# Fitting a nanobody to the helical surface of FliT

The surface that the nanobody covered on FliT, a protein from Marinobacter, was built from helices. It offered a cluster of acidic side chains, several arginines and glutamines, and small hydrophobic patches. All structures and binding outcomes described here came from prediction, not from measurement.

Target sequence: MALILEQFDRLLDDMRHALVKEDWQGLSVLDASARPLVESLMAELRSGEVPTPLVQERLEELQAICQQAQSAAVASRDEARKALEGMRRTSSAARTYQDVSGRRSR

Starting nanobody: EVQLVESGGGLVQAGGSLGLSCSASGLTDDGYSMGWYRQAPGKQREFVARIFPDGFLLYADTVKGRFTISRDNAKNTVYLQMNSLKPEDTAVYYCSSRRYYGGSYWGQGTLVTVSS

Co-folded model of the target and the binder:
């Protein structure tokens, strides 16, 4: 088994684990390291050291993980925004009562 | 030796549903991911879905929200529930099994035809 397949499968595994944990910074780092591994995988494909189907399977998985991570990141941001909307209303109400209280103490 | 046998293919109307199953034998441990690929006539095989040993589900964008992959570890069987089927989903569907660091094992395929 070629060393590049082991390195690529480790990348895929790390990306999946980071995605499960919603480690967006870790995913960004892993994504940045993906390009040199893809280039090495393609070089071994061209030299005949790795069969085409094995490369295609891994690239398809990488692409799918990236798309699924983008969707999950958007969903996580939307959930946080929805949860914080109530706090914005509370802050506005509290400010209004502060203004009213200040006018009365005059 | 790992052997994969697909079943459940057939003819279905657009908008309909179909369930595929894949029975695996010869798996030496629980470290295999299981998945589905498909190949339409005259096209290259494409990824559909995969379930990993830790339960993570991975889908191609073209099927997300319509297809569901699941697994019964006790039976070494993986399922693909296909809903809201389109003519573009017509293909031979192949079951795949892969160990970490390894190559893939493939079934013989099951034909799904979606008529408009």

Residues are numbered sequentially along each chain, without an antibody scheme. The binder's CDR2 loop lay against target Arg16, Leu19 and Val20 and the stretch from Glu61 to Gln68, while CDR3 reached target Glu6 to Asp13, Glu57, Arg58 and Glu61. Each mutant was made from the best design so far, called the baseline, and compared with it. Substitutions always refer to the binder.

## 1. F52V/D54E/L58N

In CDR2, Phe52 rested on target Arg16, Asp54 grazed target His17, and Leu58 lay against target Glu61, Ala64 and Ile65. The predicted consequence for complex formation was a large loss. No reliable pose emerged, perhaps because two hydrophobic contacts were weakened at once.

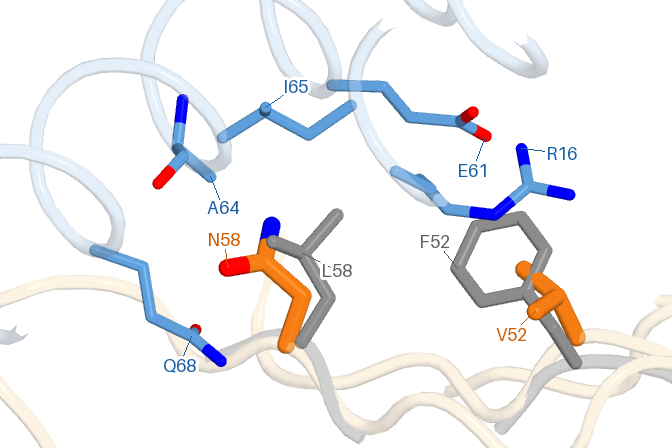
L58N and F52V laid onto the earlier pose near target Arg16, Glu61, Ala64 and Ile65, with old side chains gray, new ones orange and target residues blue. Here and below, any dashes link polar atoms that lie close in one sampled model; some don't hold up in repeat predictions, and the text doesn't count them.

## 2. F52Y

This substitution added a hydroxyl to binder Phe52, the ring resting on target Arg16. The prediction flagged it as probably tighter than the baseline, and it was kept. Tyr52 preserved the packing and hydrogen-bonded to target Glu61, so the likely benefit was one side chain holding two target residues. Binder Arg98 also traded its salt bridge with target Asp9 for one with target Glu57.

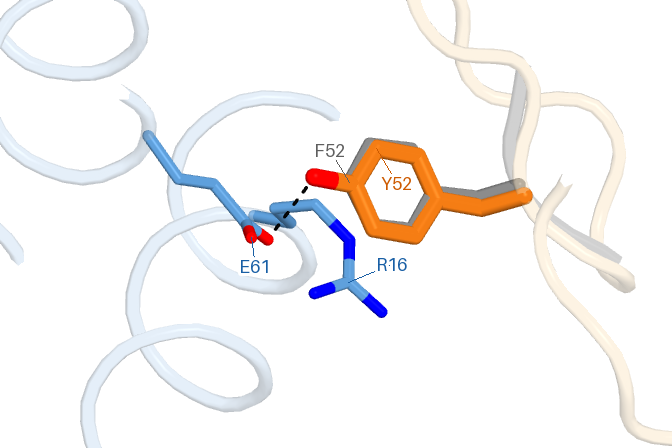
F52Y with target Arg16 and Glu61.

## 3. Y101S/G102A

In CDR3, Tyr101 touched target Glu6 and Asp9 and hydrogen-bonded to target Arg10. The backbones of Tyr101 and Gly102 bonded to target Asp9 and Arg58, respectively. The computed verdict was a gain, and both substitutions joined the baseline.

Both backbone bonds survived, and Ser101 lay against target Leu5 and Glu6. Binder Arg98 gained packing with target Arg58, and binder Tyr100 added contacts with target Glu6 and Arg10. The loop may have settled more closely, though neither substitution could be credited alone.

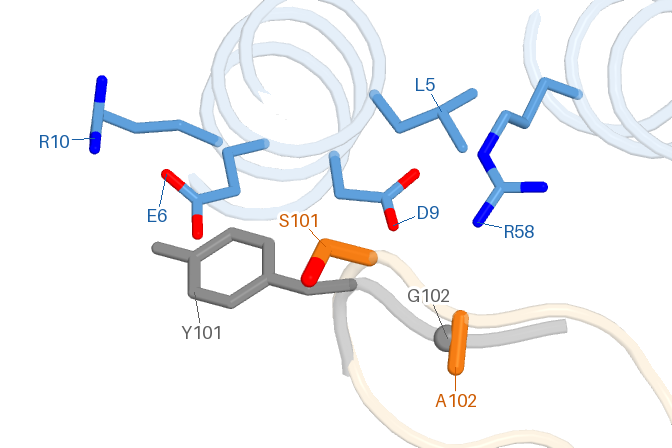
Y101S/G102A with target Leu5, Glu6, Asp9, Arg10 and Arg58.

## 4. Y52L/L58S/S104L

Binder Tyr52 linked target Arg16 and Glu61, Leu58 covered the patch around target Ala64, and Ser104 in CDR3 hydrogen-bonded to target Glu57. The modelled effect on complex formation was a large loss. The binder could not be placed with confidence, plausibly because two hydrogen-bonding groups and a hydrophobic contact had gone together.

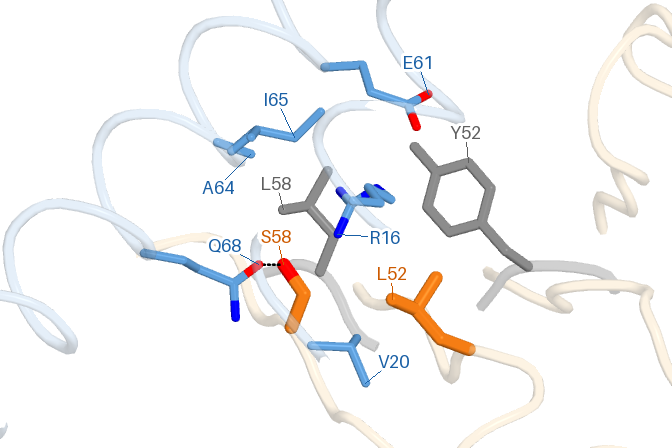
L58S and Y52L with target Arg16, Glu61, Ala64 and Ile65.

## 5. R50T/L58N/S101V

Arg50 in CDR2 formed a salt bridge with target Glu61, which binder Leu58 also touched, while Ser101 met target Leu5 and Glu6. This mutant was predicted to be far looser than the baseline. It found no convincing pose, and the loss of both charge pairing and packing around one glutamate was a likely cause.

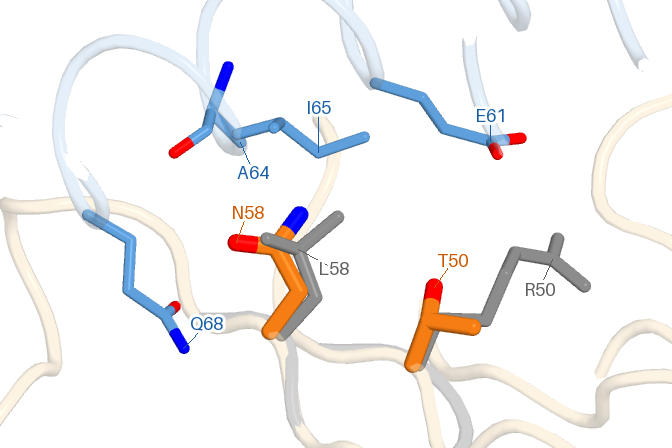
L58N and R50T laid onto the earlier pose near target Glu61, Ala64 and Ile65.

## 6. Y59M/Y100V

Tyr59 in CDR2 bonded through its backbone to target Gln68, and Tyr100 in CDR3 spread across target Glu6, Asp9, Arg10 and Asp13. The computed verdict was a loss. Met59 kept the backbone bond, but Val100 touched only target Asp9, and binder Phe47 and Leu58 each lost some packing. Either substitution could have been responsible.

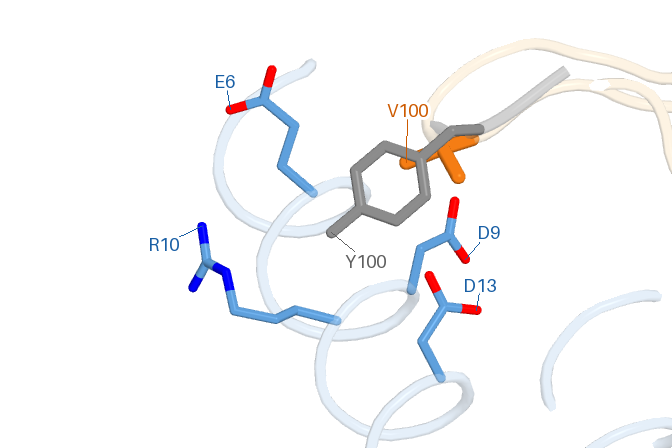
Y100V with target Glu6, Asp9, Arg10 and Asp13.

## 7. Y52F/F56T

Binder Tyr52 hydrogen-bonded to target Glu61, and Phe56, also in CDR2, covered target Arg16, Leu19 and Val20. For complex formation, the predicted result was a large loss. No dependable pose remained. The hydroxyl at position 52 was gone, and threonine was probably too small to cover the hydrophobic patch.

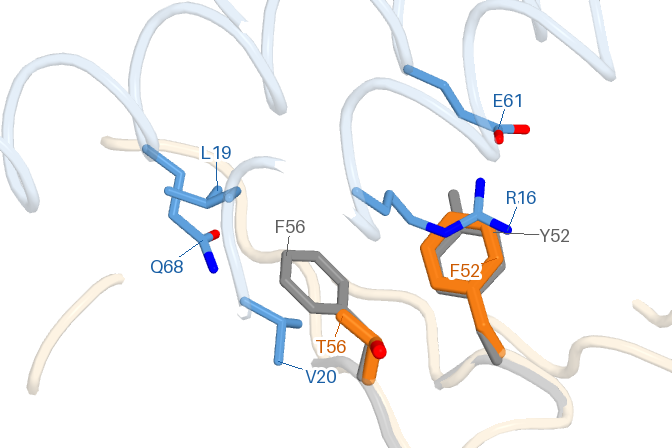
F56T and Y52F laid onto the earlier pose near target Arg16, Leu19, Val20 and Glu61.

## 8. Y59R

Binder Tyr59 held target Gln68 through a backbone hydrogen bond. The prediction flagged Y59R as probably looser than the baseline. Arg59 made the same bond, so the contacts did not explain the difference.

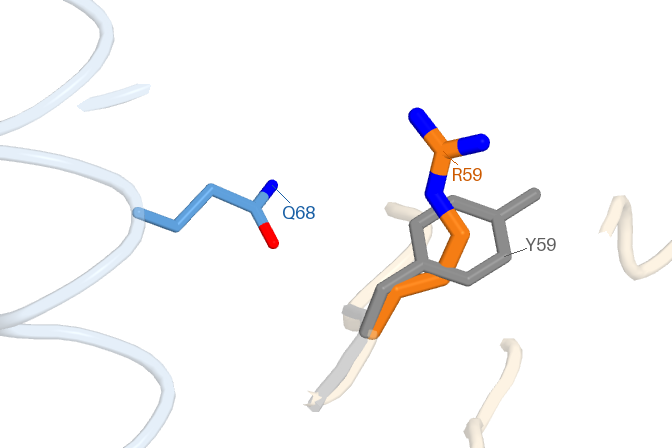
Y59R near target Gln68, with the old binder laid onto the new pose.

## 9. L57A/S101Y/A102H

Binder Leu57 in CDR2 and Ser101 and Ala102 in CDR3 made backbone bonds to target Gln68, Asp9 and Arg58, respectively. The modelled verdict was a loss. All three bonds persisted, and binder Asp54 gained a salt bridge with target Arg16, but binder Tyr100 lost its bonds to the target backbone. The two bulkier side chains may have displaced CDR3.

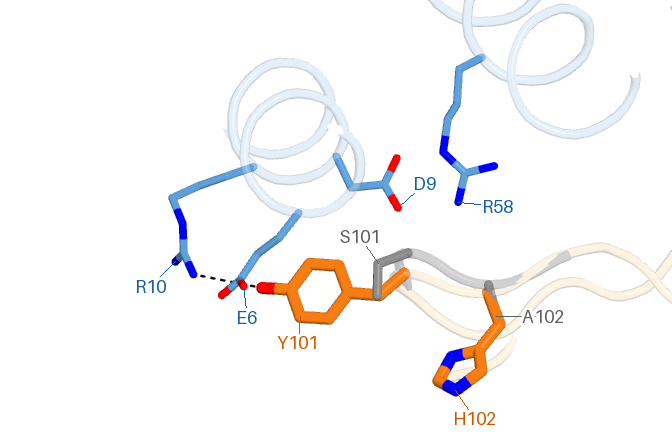
S101Y and A102H near target Glu6, Asp9 and Arg58, with the old binder laid onto the new pose.

## 10. F56R

The ring of binder Phe56 lay over target Arg16, Leu19 and Val20. The expected consequence for complex formation was a large loss. This substitution alone left no trustworthy pose. Arginine would have brought a positive charge beside the target's own arginine and onto two nonpolar side chains, a probable mismatch on both counts.

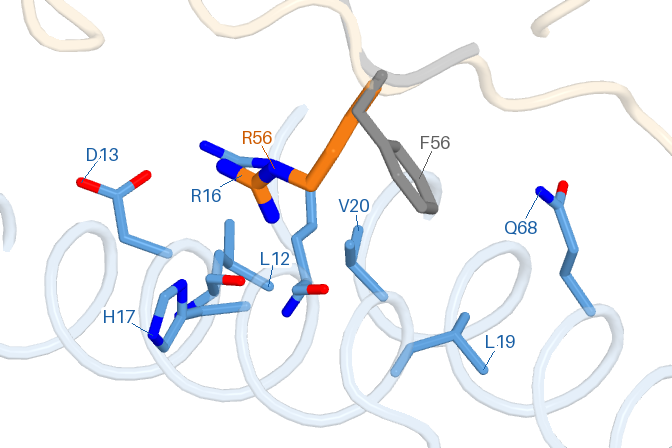
F56R laid onto the earlier pose near target Arg16, Leu19 and Val20.

## 11. S104H

Binder Ser104 hydrogen-bonded to target Glu57. S104H was predicted to be far looser than the baseline. His104 kept that bond and added packing, yet binder Phe47, Asp61 and Arg98 lost their packing with target Ala64, Gln67 and Arg58, respectively. Accommodating the ring may have shifted the wider interface.

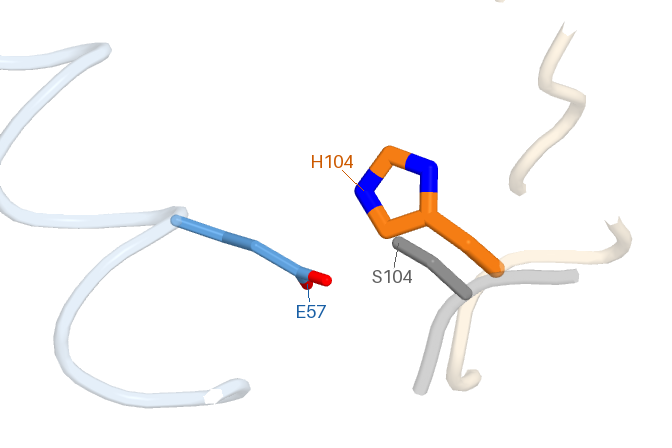
S104H with target Glu57.

## 12. Y52K/L58G

Binder Tyr52 spanned target Arg16 and Glu61, and Leu58 rested on the target helix from Glu61 to Gln68. The computed verdict was a large loss. No clear pose was found. Lysine might have been repelled by target Arg16, and glycine offered no side chain for packing.

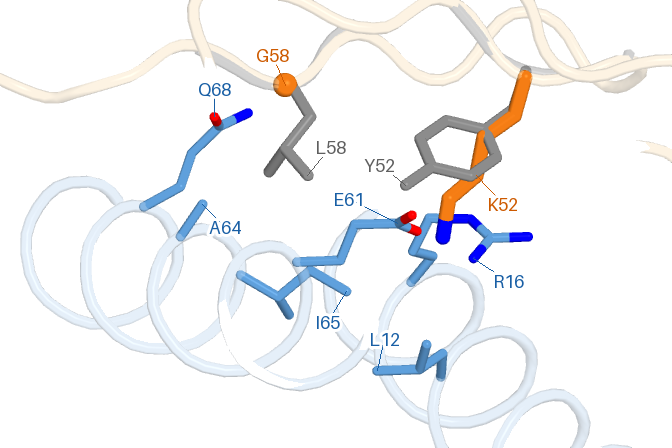
Y52K/L58G laid onto the earlier pose near target Arg16, Glu61, Ala64 and Ile65.

## 13. Y52K/R98Q/Y100I

Binder Tyr52 bonded to target Glu61, Arg98 in CDR3 paired with target Glu57 and Glu61, and Tyr100 lay around target Asp9. The predicted effect on complex formation was a large loss. The binder's placement became uncertain, plausibly because the acidic cluster had lost two of its partners.

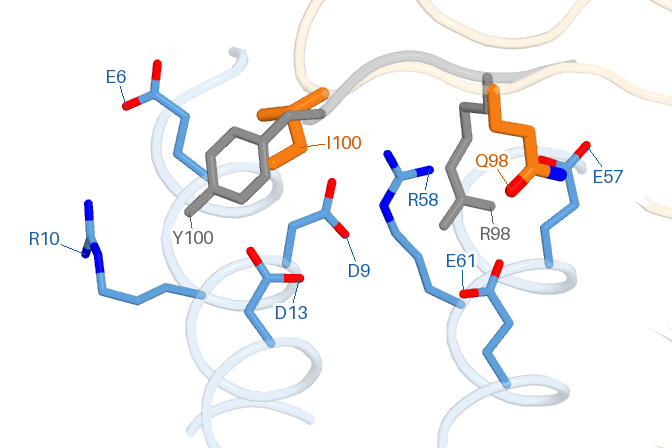
Y100I and R98Q laid onto the earlier pose near target Asp9, Arg10, Glu57 and Glu61.

## 14. L57Y

Binder Leu57 met target Gln68 through its backbone. The prediction flagged L57Y as probably much looser than the baseline. Tyr57 retained the bond, and binder Asp61 lost its contact with target Gln67, a change that hardly explained so large an effect.

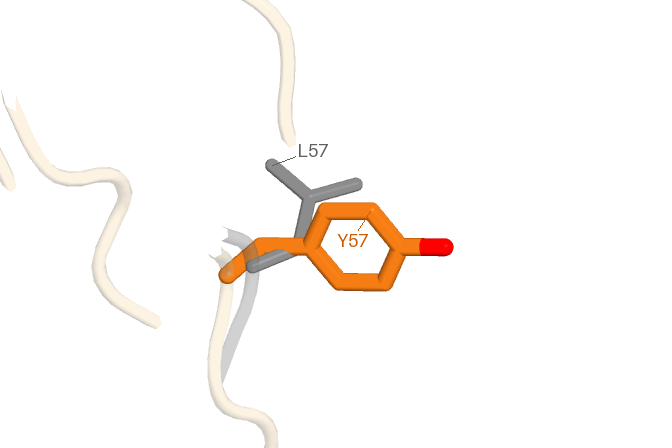
L57Y with the old binder laid onto the new pose and no target residue near enough to draw.

## 15. Y52F/Y100R/A102G

Binder Tyr52 hydrogen-bonded to target Glu61, Tyr100 to the backbone of target Glu6 and Arg10, and the Ala102 backbone to target Arg58. The modelled verdict was a loss. Gly102 kept its bond, and Arg100 paired with target Asp13 but sat near the like charge of target Arg10. That repulsion may have contributed, as may the loss of the bonds from binder positions 50 and 52 to target Glu61.

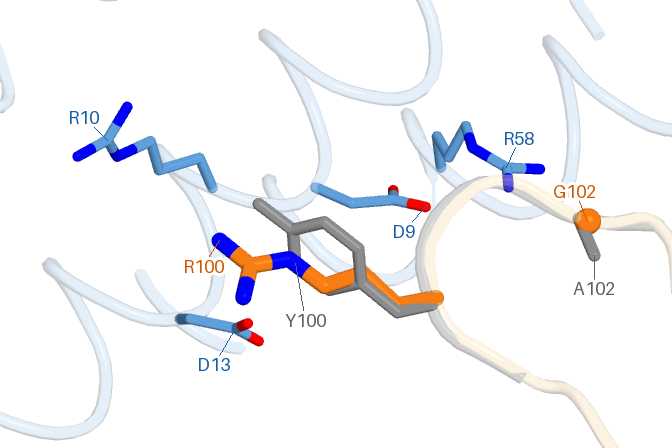
Y100R and A102G near target Arg10, Asp13 and Arg58, with the old binder laid onto the new pose.

## 16. F56W/L57Y/S101K

Binder Phe56 covered the patch at target Leu19 and Val20, while the Leu57 and Ser101 backbones bonded to target Gln68 and Asp9. The computed consequence for complex formation was a large loss, with no reliable pose. L57Y had been very costly alone, so this mutant said little about the other two substitutions.

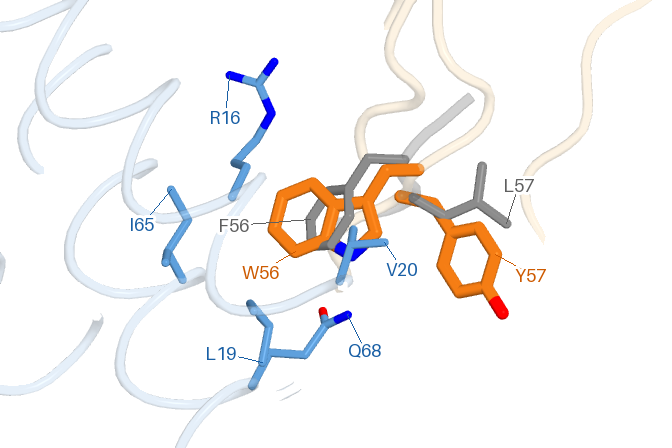
F56W and L57Y with target Arg16, Leu19, Val20 and Gln68.

## 17. D54S/Y59R/Y100P

Binder Asp54 had no lasting target contact, the Tyr59 backbone bonded to target Gln68, and Tyr100 lay across target Glu6, Asp9, Arg10 and Asp13. The prediction flagged this mutant as probably tighter than the baseline, and all three substitutions were kept.

Ser54 remained free, Arg59 kept the backbone bond, Pro100 only brushed target Asp9, and binder Lys64 gained a hydrogen bond to target Ser71. These contacts did not readily explain the gain, especially as Y59R alone had been unfavorable. Proline may have stiffened CDR3 in a suitable shape, but its effect was not isolated.

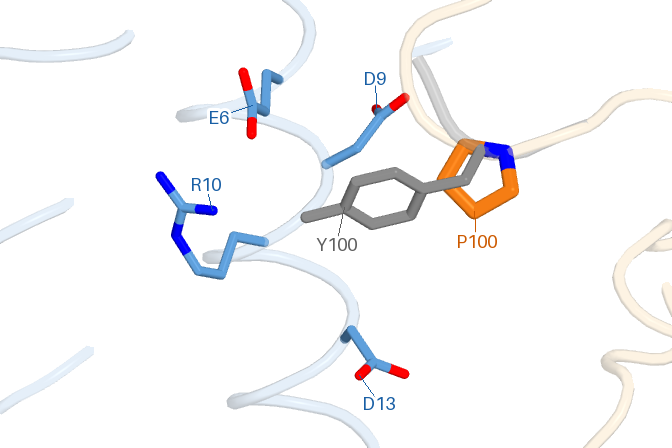
Y100P with target Glu6, Asp9, Arg10 and Asp13.

## 18. Y52F/A102D

The hydroxyl of binder Tyr52 bonded to target Glu61, and the Ala102 backbone to target Arg58. The computed verdict was a loss. Phe52 touched target Arg16 and Glu61 without a hydrogen bond, and Asp102 kept the backbone bond without adding a salt bridge. Binder Phe47 also lost a backbone bond to target Glu60. The missing hydroxyl was a likely contributor, in agreement with mutant 2.

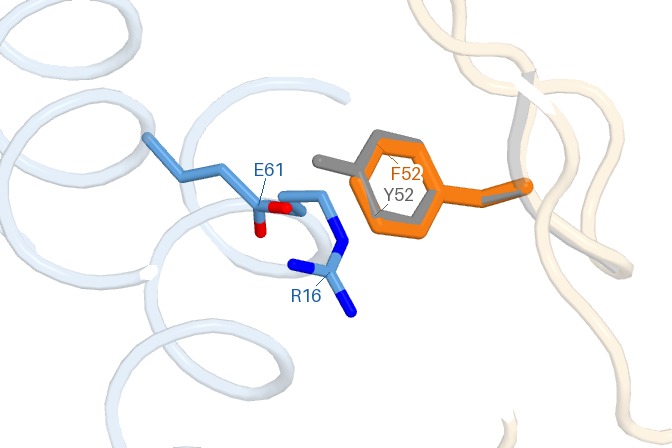
Y52F near target Arg16 and Glu61, with the old binder laid onto the new pose.

## 19. Y52W

Binder Tyr52 leaned on target Arg16 while bonding to target Glu61. The predicted consequence for complex formation was a large loss. Trp52 touched both residues but made no hydrogen bond. Binder Leu58 exchanged target Glu61 for Gln68, and binder Phe47 lost its bond to target Glu60, suggesting that the larger ring disturbed the fit.

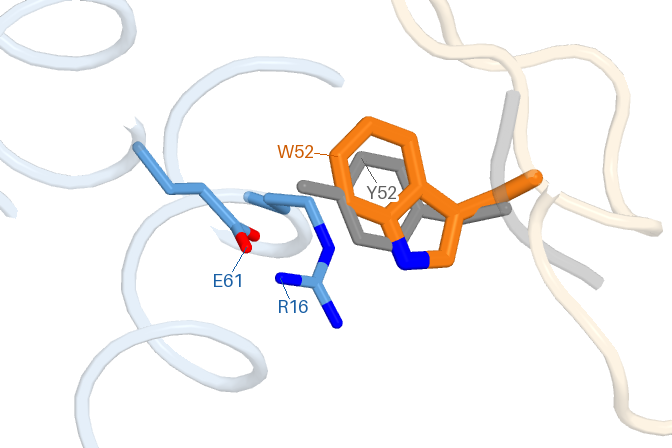
Y52W with target Arg16 and Glu61.

## The resulting design and what FliT favored

Mutant 17 was the best design overall. It carried F52Y/D54S/Y59R/Y100P/Y101S/G102A, had a confidently modelled interface, and was predicted to be far better than the starting nanobody.

Final sequence: EVQLVESGGGLVQAGGSLGLSCSASGLTDDGYSMGWYRQAPGKQREFVARIYPSGFLLRADTVKGRFTISRDNAKNTVYLQMNSLKPEDTAVYYCSSRRPSAGSYWGQGTLVTVSS

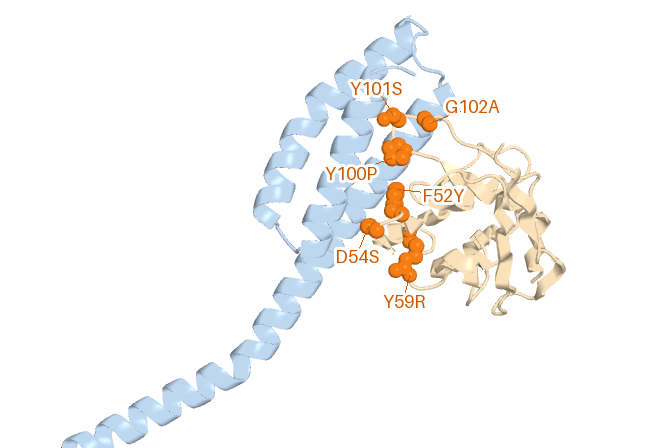
The whole final complex, with the target pale blue, the binder pale orange and side chains that differ from the start as orange spheres.

The predictions favored a binder that combined hydrophobic packing with polar partners for target Glu57 and Glu61. Single substitutions gave the clearest evidence. At binder position 52, tyrosine surpassed phenylalanine and tryptophan, apparently by joining packing to a hydrogen bond. Position 56 favored nonpolar phenylalanine over arginine, and position 104 favored small, polar serine over histidine.

The favored designs also kept binder Arg50 and Arg98 against the acidic cluster and binder Leu58 against target Ala64 and Ile65, although these three were only ever changed in combination. Framework Tyr37, Phe47, Asp61, Lys64 and Trp106 completed the binder's footprint. In CDR3, the compact Pro100, Ser101 and Ala102 did best as a set.

The predictions argued against a positive charge at binder position 56, extra bulk at 52, 57 or 104 and, less directly, glycine or a polar residue at 58. Even positions that bonded only through the backbone, such as 57 and 59, were sensitive to the choice of side chain.